# Mutating a nanobody against a DUF4376 protein

Our target was a DUF4376 domain-containing protein from Bacteroidales.

Target sequence: MEKRYGASGPQNGLEKIGTKKWAVFYGFGKDSEDDETGYNWYQTYDHRPTLDEIKADIVAEIKAESDFKLRYGYQWGGMTVEYSEALKTDLTGMLVAIQGGIMQFPVEVNLGSKPDGTPQIHSFTSFEELGAVSAGIAAHRAQVSKEEWMAIQALGSMEEYSESQ

Starting nanobody, numbered sequentially along the chain: QVQLQESGGGLVQPGGSLRLSCAASGFSIRLHPMNWVRQAPGEGREWVSSIMGPSAYKYYADSVKGRFTIARDNVKNTLYLLMDSLKSDDTAVYYCARRNPDSPYGERLYDSWGQGTQVTVSS

A model of the two together, with the target as the first chain:
């Protein structure tokens, strides 16, 4: 699906746009609250899609958007921290090891790549700093997961999401 | 299949302007960090600019900051590089590249490349 701009409100529905061509509109948003118009998600089909096919395509889009937000949507210290499960696990493990006296500050962590491809190595020198990033990552993951789940749940009412004849 | 196709290169005089385009197919550019990378004759590849994250944060190499502007059109699925105040040092083949989400470093930093478009800045 792609953003289709120029809408003043939701266009949720299935619409025939040609002899063998159909369009689905889903969701409404604006890039800025001040914009006069916004967008709907838009997908075309070369056949009349079934409701299950439409829902599957919307779920795929929601999951792709959530993955992008998870990986690249967390900022800390002026850096885009590139999320991975390994990073989350490593940060938590370092906190536990430091509390247990097995590991000592400073600890260096690769927070992902800078836009130019060089590693973002950060040297943590305090429990407060390391704990802040670890908590921030966990909160970011939880928020993205919540938004994904809520967006998928909203498809439950999509039976009304049919072409007006 | 992921495909990237650059266009808009050419010969310009110093101080001139160009707009490069990169038409993308097989994926949505709004869901991937997108990049411009250049390669001058006999040199390695040099990162130029990126558009990253859901808020479309824009990043530039110091050598082009203030002169180049990265932009994207999610409806046309097209990435742009607007180049102003061009210098002879900007002469290179310019590539559009998609960030590889599974590899943070090296050649695997990008998982798809275009064929490139030549920019030549010459008096």
């Amino acid at each position: 699906m792609e953003k289709r701009y120029g809408a003043s409100g939701p266009q949720n529905g299935l619409e025939k746009i040609g002899t063998k061509k159909w369009a689905v509109f889903y969701g409404f948003g604006k890039d800025s609250e001040d914009d006069e118009t916004g967008y709907n998600w838009y997908q075309t089909y070369d056949h009349r899609p079934t409701l299950d096919e439409i829902k599957a395509d919307i779920v795929a889009e929601i999951k792709a958007e959530s993955d992008f937000k998870l990986r690249y949507g967390y900022q800390w210290g002026g850096m885009t921290v590139e999320y991975s499960e390994a990073l989350k696990t490593d940060l938590t493990g370092m906190l536990v090891a430091i509390q247990g006296g097995i590991m000592q500050f400073p600890v260096e962590v690769n927070l992902g790549s800078k836009p130019d491809g060089t590693p973002q190595i950060h040297s943590f020198t305090s429990f407060e700093e390391l704990g802040a990033v670890s908590a921030g990552i966990a909160a970011h993951r939880a928020q993205v997961s919540k938004e994904e789940w809520m967006a998928i749940q909203a498809l439950g009412s999509m039976e009304e999401y049919s072409e007006s004849q | 299949q992921v495909q990237l196709q650059e266009s808009g290169g050419g010969l310009v005089q110093p101080g001139g302007s160009l707009r490069l385009s990169c038409a993308a197919s097989g994926f949505s550019i709004r869901l991937h960090p997108m990049n411009w990378v250049r390669q001058a004759p006999g040199e390695g590849r040099e990162w130029v600019s990126s558009i990253m994250g859901p808020s479309a944060y824009k990043y530039y190499a110091d050598s082009v900051k203030g002169r180049f502007t990265i932009a994207r059109d999610n409806v046309k699925n097209t990435l742009y590089l607007l180049m102003d105040s061009l210098k002879s040092d900007d002469t290179a083949v310019y590539y559009c590249a998609r960030r590889n989400p599974d590899s943070p470093y090296g050649e695997r930093l990008y998982d798809s490349w275009g064929q490139g478009t030549q920019v030549t800045v010459s008096s």

Every structure and outcome here was predicted by computation, and none was measured.

## 1. R30W

We began in the binder's CDR1, where Arg30 made salt bridges with target Glu61 and Glu65 and rested against Lys3 and Trp41. Set against the starting design, our template, the R30W mutant was a weaker predicted binder. It could not be placed reliably on the target, but losing a positive charge beside the glutamates probably hurt.

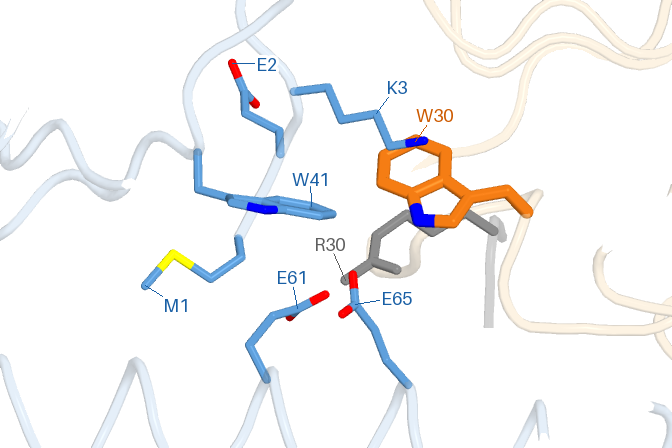
R30W, with the old side chain gray, the new one orange, and target residues, including Glu61 and Glu65, blue. Each close-up shows one of several predicted models, with close polar atoms joined by dashes; only those that persist from model to model count as bonds in the text.

## 2. R30V

Next, the same salt-bridging arginine became a small, branched valine. The mutation severely compromised predicted affinity. Again no dependable pose emerged, though valine presumably lacked both the reach and the charge to engage the target's acidic patch.

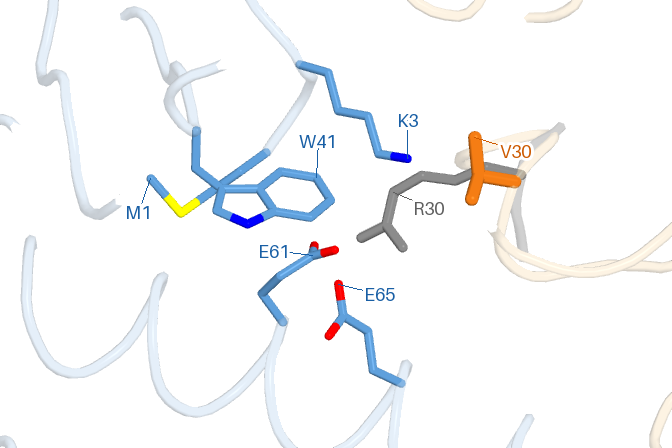
R30V with target Lys3, Trp41, Glu61 and Glu65.

## 3. L109F

Over in CDR3, Leu109, which lay against target Gly117, became phenylalanine. L109F was expected to leave binding about as it was, so leucine stayed. The ring reached target Ser113 as well, and the pose shifted. Binder Tyr105 gained hydrogen bonds while Leu31 and Pro54 lost some contacts, so gains and losses may have cancelled.

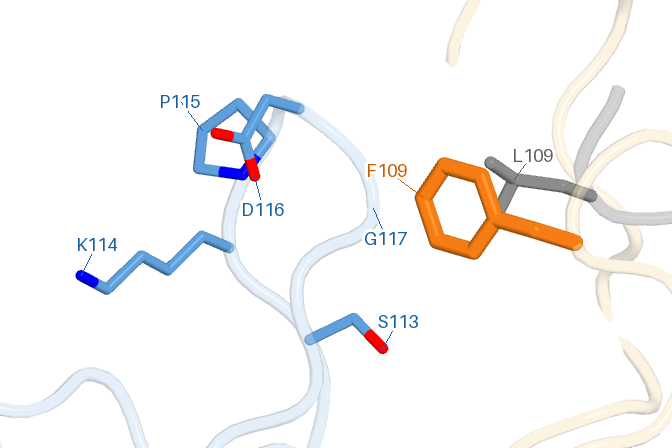
L109F beside the target stretch from Ser113 to Gly117.

## 4. Y105S

Also in CDR3, Tyr105 leaned on target Asn110 and was cut back to serine. The prediction classed this mutant as affinity-reducing. Serine only grazed target Asn110 and Ser113, and binder Pro54 and Tyr57 lost contacts too. Perhaps it was too small to keep a hold on Asn110.

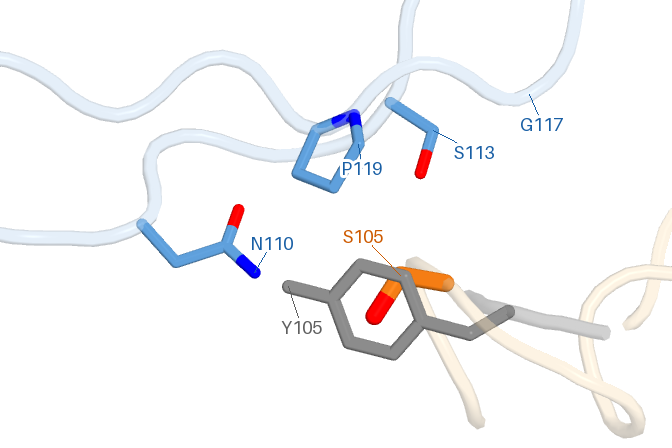
Y105S with target Asn110, Ser113, Gly117 and Pro119.

## 5. P101Q

Glutamine replaced CDR3's Pro101, whose backbone hydrogen-bonded to target Arg71. The verdict on predicted binding: improved, and this mutant became the template.

Gln101 kept that bond and also packed against Arg71. The pose shifted, bringing binder Met52 onto target Phe68, binder Pro54 onto target Glu65, and binder Ser55 into a hydrogen bond with target Lys3. The longer side chain and freer backbone may have allowed a better fit, outweighing losses such as binder Arg30's salt bridge to Glu65.

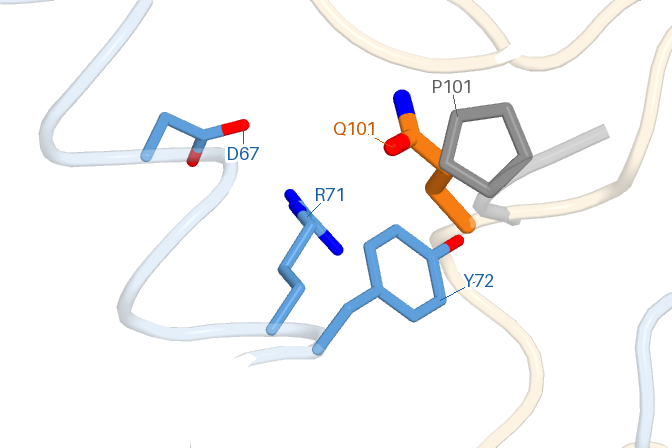
P101Q with target Asp67, Arg71 and Tyr72.

## 6. P54V

In CDR2, Pro54 now sat against Ala64, Glu65 and Phe68 on a target helix. With valine there, the mutant was likely to bind far less avidly than the template. There was no trustworthy pose to inspect, but proline's rigid ring may have been shaping the loop to fit that helix.

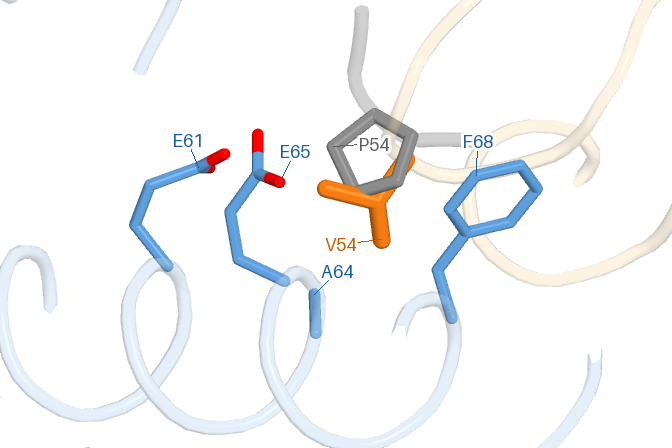
P54V laid onto the earlier design's pose, with target Ala64, Glu65 and Phe68.

## 7. L109F

Binder Leu109, still touching target Gly117, was again changed to phenylalanine, now alongside Gln101. Set against the template, this mutant was a stronger predicted binder, and we carried both mutations forward.

As before, the ring spanned target Ser113 and Gly117. Binder Arg99 lost a hydrogen bond to the target's Lys114 backbone, and binder Tyr105 stopped packing against target Asp90. The broader ring apparently paid off only once P101Q had repositioned the binder: a mutation's value can depend on its background.

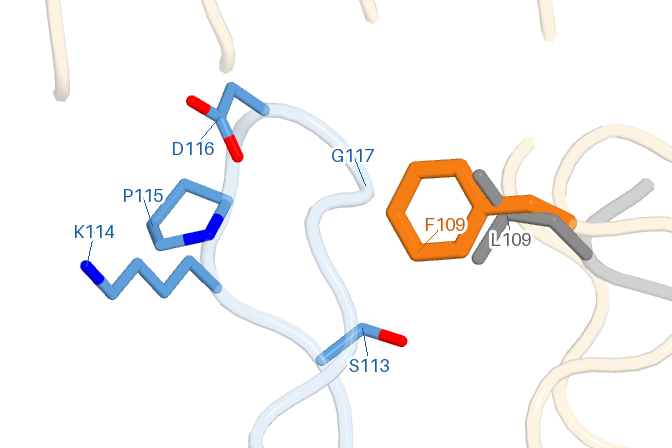
L109F with target Ser113, Lys114 and Gly117.

## 8. P33I

Back in CDR1, isoleucine replaced Pro33, which touched target Tyr72. The mutation compromised predicted affinity. Ile33 reached both Phe68 and Tyr72, yet despite further gains elsewhere, binder Pro54, Ser55 and Tyr57 lost their respective contacts with target Ala64, Lys3 and Phe68. Extra bulk here may have come at CDR2's expense.

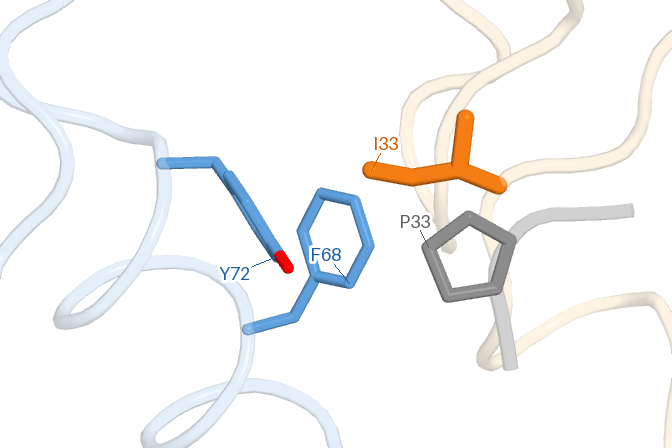
P33I with target Phe68 and Tyr72.

## 9. S55G

What about CDR2's Ser55, which hydrogen-bonded to target Lys3? Changing it to glycine was expected to weaken binding greatly. Gly55 made no lasting contact, and the pose shifted, with binder Met52 and Pro54 losing helix contacts as CDR1 gained some. The missing bond, a floppier loop, or both could have been responsible.

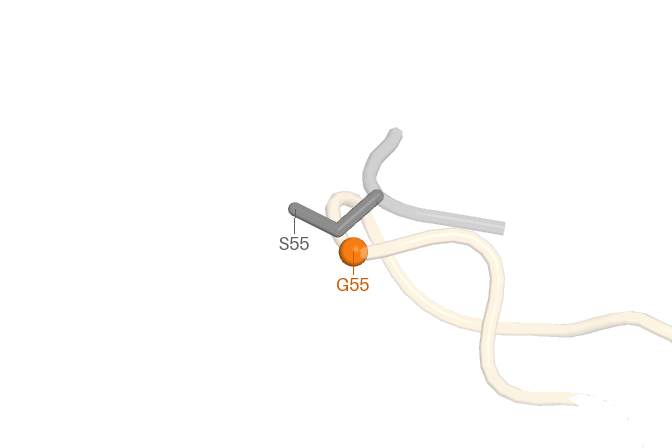
S55G, with the old binder laid onto the new pose and no target residue near enough to draw.

## 10. Y57P

Further along CDR2, Tyr57 lay against target Phe68 and was exchanged for proline. By prediction, this mutant fell into the affinity-reducing class. Pro57 merely brushed target Gln75, and in a shifted pose binder Met52 and Pro54 again lost helix contacts. Removing the aromatic ring while constraining the backbone probably unseated the loop.

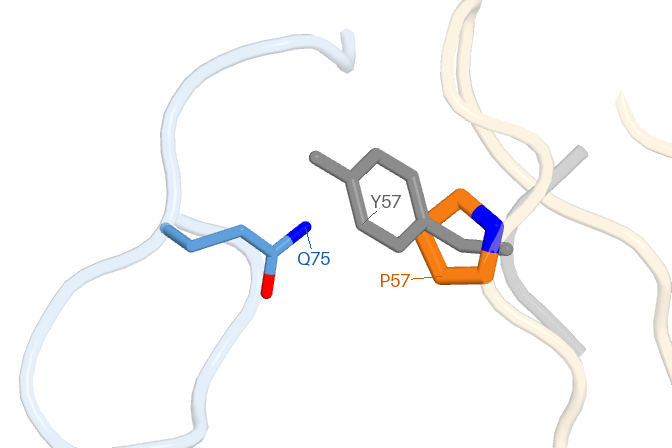
Y57P, with the old binder laid onto the new pose, near target Gln75.

## 11. F109M

Binder Phe109, covering target Ser113 and Gly117, became methionine. The verdict on predicted binding: much worsened. Met109 kept only Gly117, just as leucine had. That suggested a flat ring suited this surface better than a flexible hydrophobic chain did.

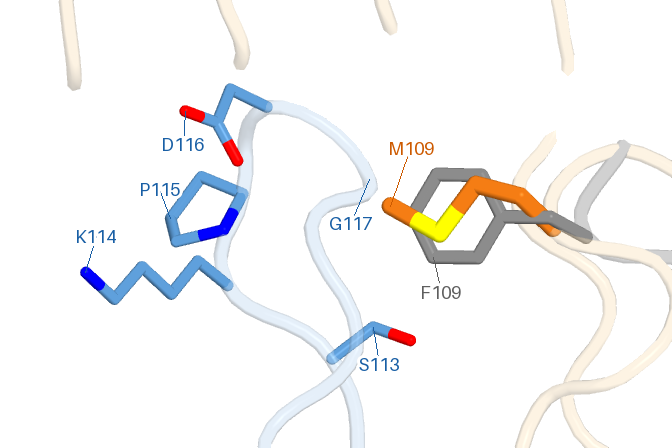
F109M beside target Ser113 through Gly117.

## 12. M52K

This mutant put a charged lysine in place of CDR2's Met52, which nestled against target Phe68 and Tyr72. It was likely to bind about as well as the template, which we kept. Lys52 touched both rings, its long hydrocarbon stem plausibly standing in for methionine. Elsewhere, binder Asn74 gained a hydrogen bond to target Glu2, while binder Arg99 lost its bond to the target's Ser113 backbone.

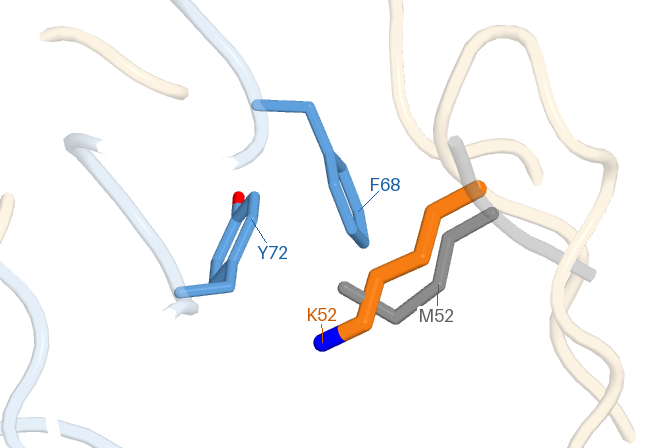
M52K with target Phe68 and Tyr72.

## 13. R30W

We returned to tryptophan at binder position 30, where arginine now bridged only to target Glu61. Set against the template, this mutant was a far weaker predicted binder. Trp30 settled against target Glu61 and Ala64, but packing seemed a poor substitute for pairing opposite charges.

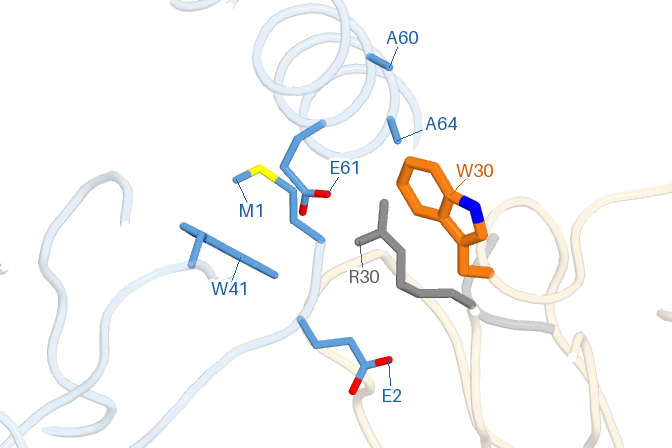
R30W with target Trp41, Glu61 and Ala64.

## 14. Q101W

In the current template, binder Gln101 held target Arg71 and also hydrogen-bonded to target Tyr72. Mutating it to tryptophan severely compromised predicted affinity. Trp101 kept the Arg71 contacts and touched Tyr72, but without the hydrogen bond. Binder Pro33 came off Tyr72, and binder Arg99 and Tyr105 lost bonds to target Ser113 and Asp90, respectively. The bulky ring may have displaced its neighbours.

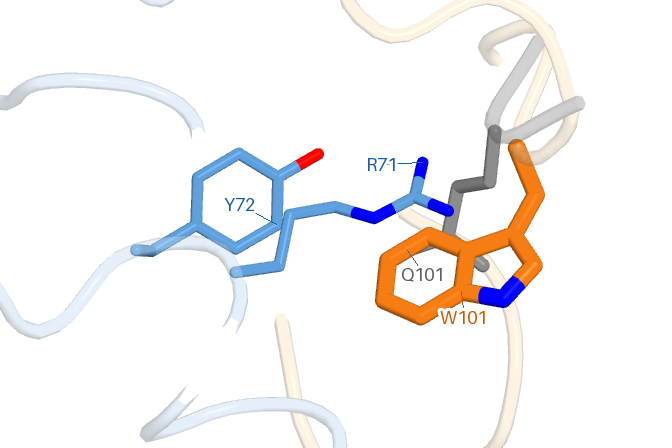
Q101W with target Arg71 and Tyr72.

## 15. M52I

Binder Met52, against target Phe68 and Tyr72, next became isoleucine. M52I was expected to weaken binding. Ile52 still met both rings, but binder Pro33 and Gln101 lost their hold on Tyr72, and binder Arg99 its bond to target Ser113. Since lysine had been tolerated, branching near the backbone was a plausible culprit.

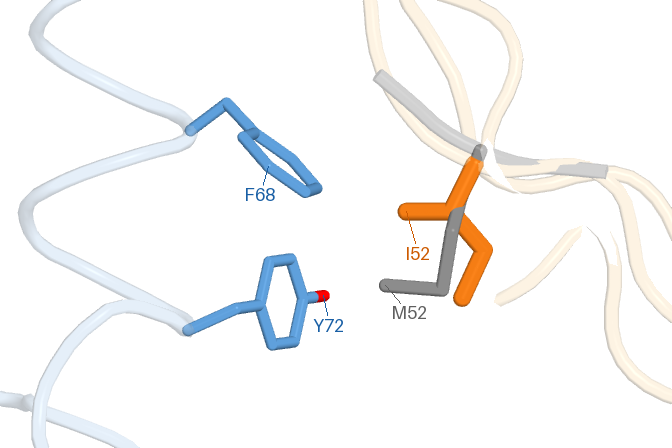
M52I with target Phe68 and Tyr72.

## 16. Y105T

Threonine replaced binder Tyr105, which by now lay against target Ala86, Leu87 and Asn110 and hydrogen-bonded to Asp90, Asn110 and the Ala86 backbone. The prediction classed this mutant as roughly affinity-neutral, and the template stood.

Thr105 retained only the packing against Asn110. That contact, which serine had scarcely made in the earlier template, may have been what mattered, but the contacts did not explain why losing the rest cost so little.

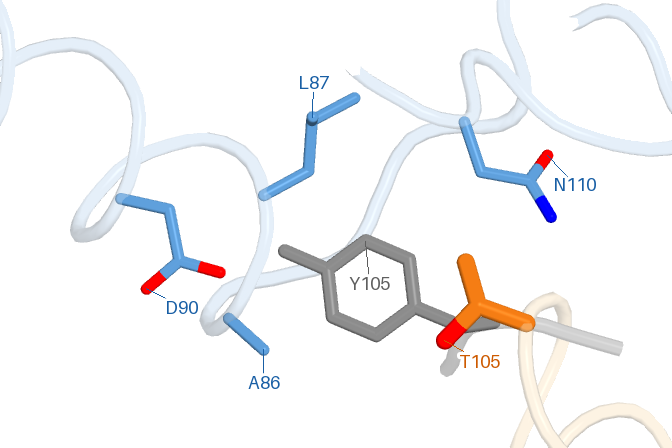
Y105T with target Ala86, Leu87, Asp90 and Asn110.

## 17. Q101D

Binder Gln101, the partner of target Arg71 and Tyr72, became a negatively charged aspartate. The verdict on predicted binding: much worsened. You might have anticipated a salt bridge, but Asp101 hardly reached Arg71. Binder Arg99 also let go of target Ser113, and binder Tyr105 of target Asn110. Aspartate was probably too short, and may have disturbed CDR3 more widely.

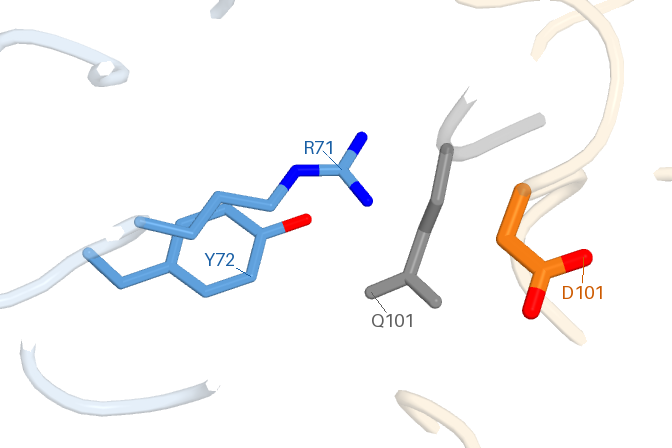
Q101D with target Arg71 and Tyr72.

## What the predictions favored

The best design carried P101Q and L109F. It was predicted to bind far better than the starting nanobody, with moderate confidence in the modelled interface.

Final sequence: QVQLQESGGGLVQPGGSLRLSCAASGFSIRLHPMNWVRQAPGEGREWVSSIMGPSAYKYYADSVKGRFTIARDNVKNTLYLLMDSLKSDDTAVYYCARRNQDSPYGERFYDSWGQGTQVTVSS

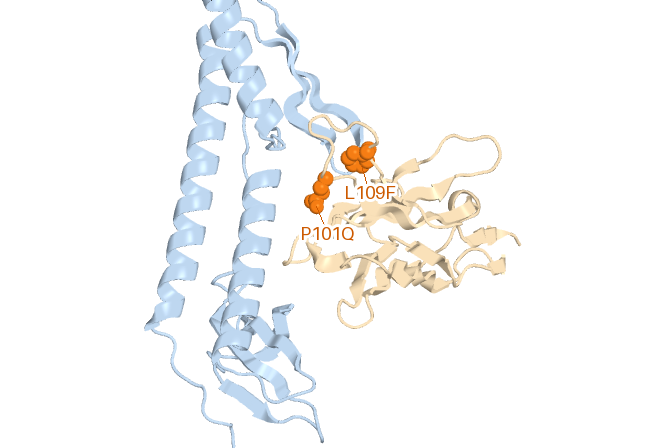
The final complex, with the target pale blue, the binder pale orange, and the changed side chains, Gln101 and Phe109, as orange spheres.

So what did this target want? In CDR3, the predictions favored glutamine at 101, against target Arg71 and Tyr72, and with it an aromatic ring at 109, across target Ser113 and Gly117. Position 105 accepted tyrosine or threonine against target Asn110. In CDR1, they favored a positive arginine at 30 facing target Glu61, and a compact proline at 33 on Tyr72.

In CDR2, they favored a long, unbranched side chain at 52 against target Phe68 and Tyr72, with Pro54 and Tyr57 on the target helix and Ser55 bonded to target Lys3. Binder Trp47 and Tyr59 on target Pro115, and binder Arg99's salt bridge to target Glu82, also formed part of the interface, though these positions were never mutated.

The changes to avoid, by these predictions, were removing the charge at 30, adding bulk at 33, branching at 52, disturbing CDR2 at 54, 55 or 57, and placing tryptophan or aspartate at 101, serine at 105 or methionine at 109.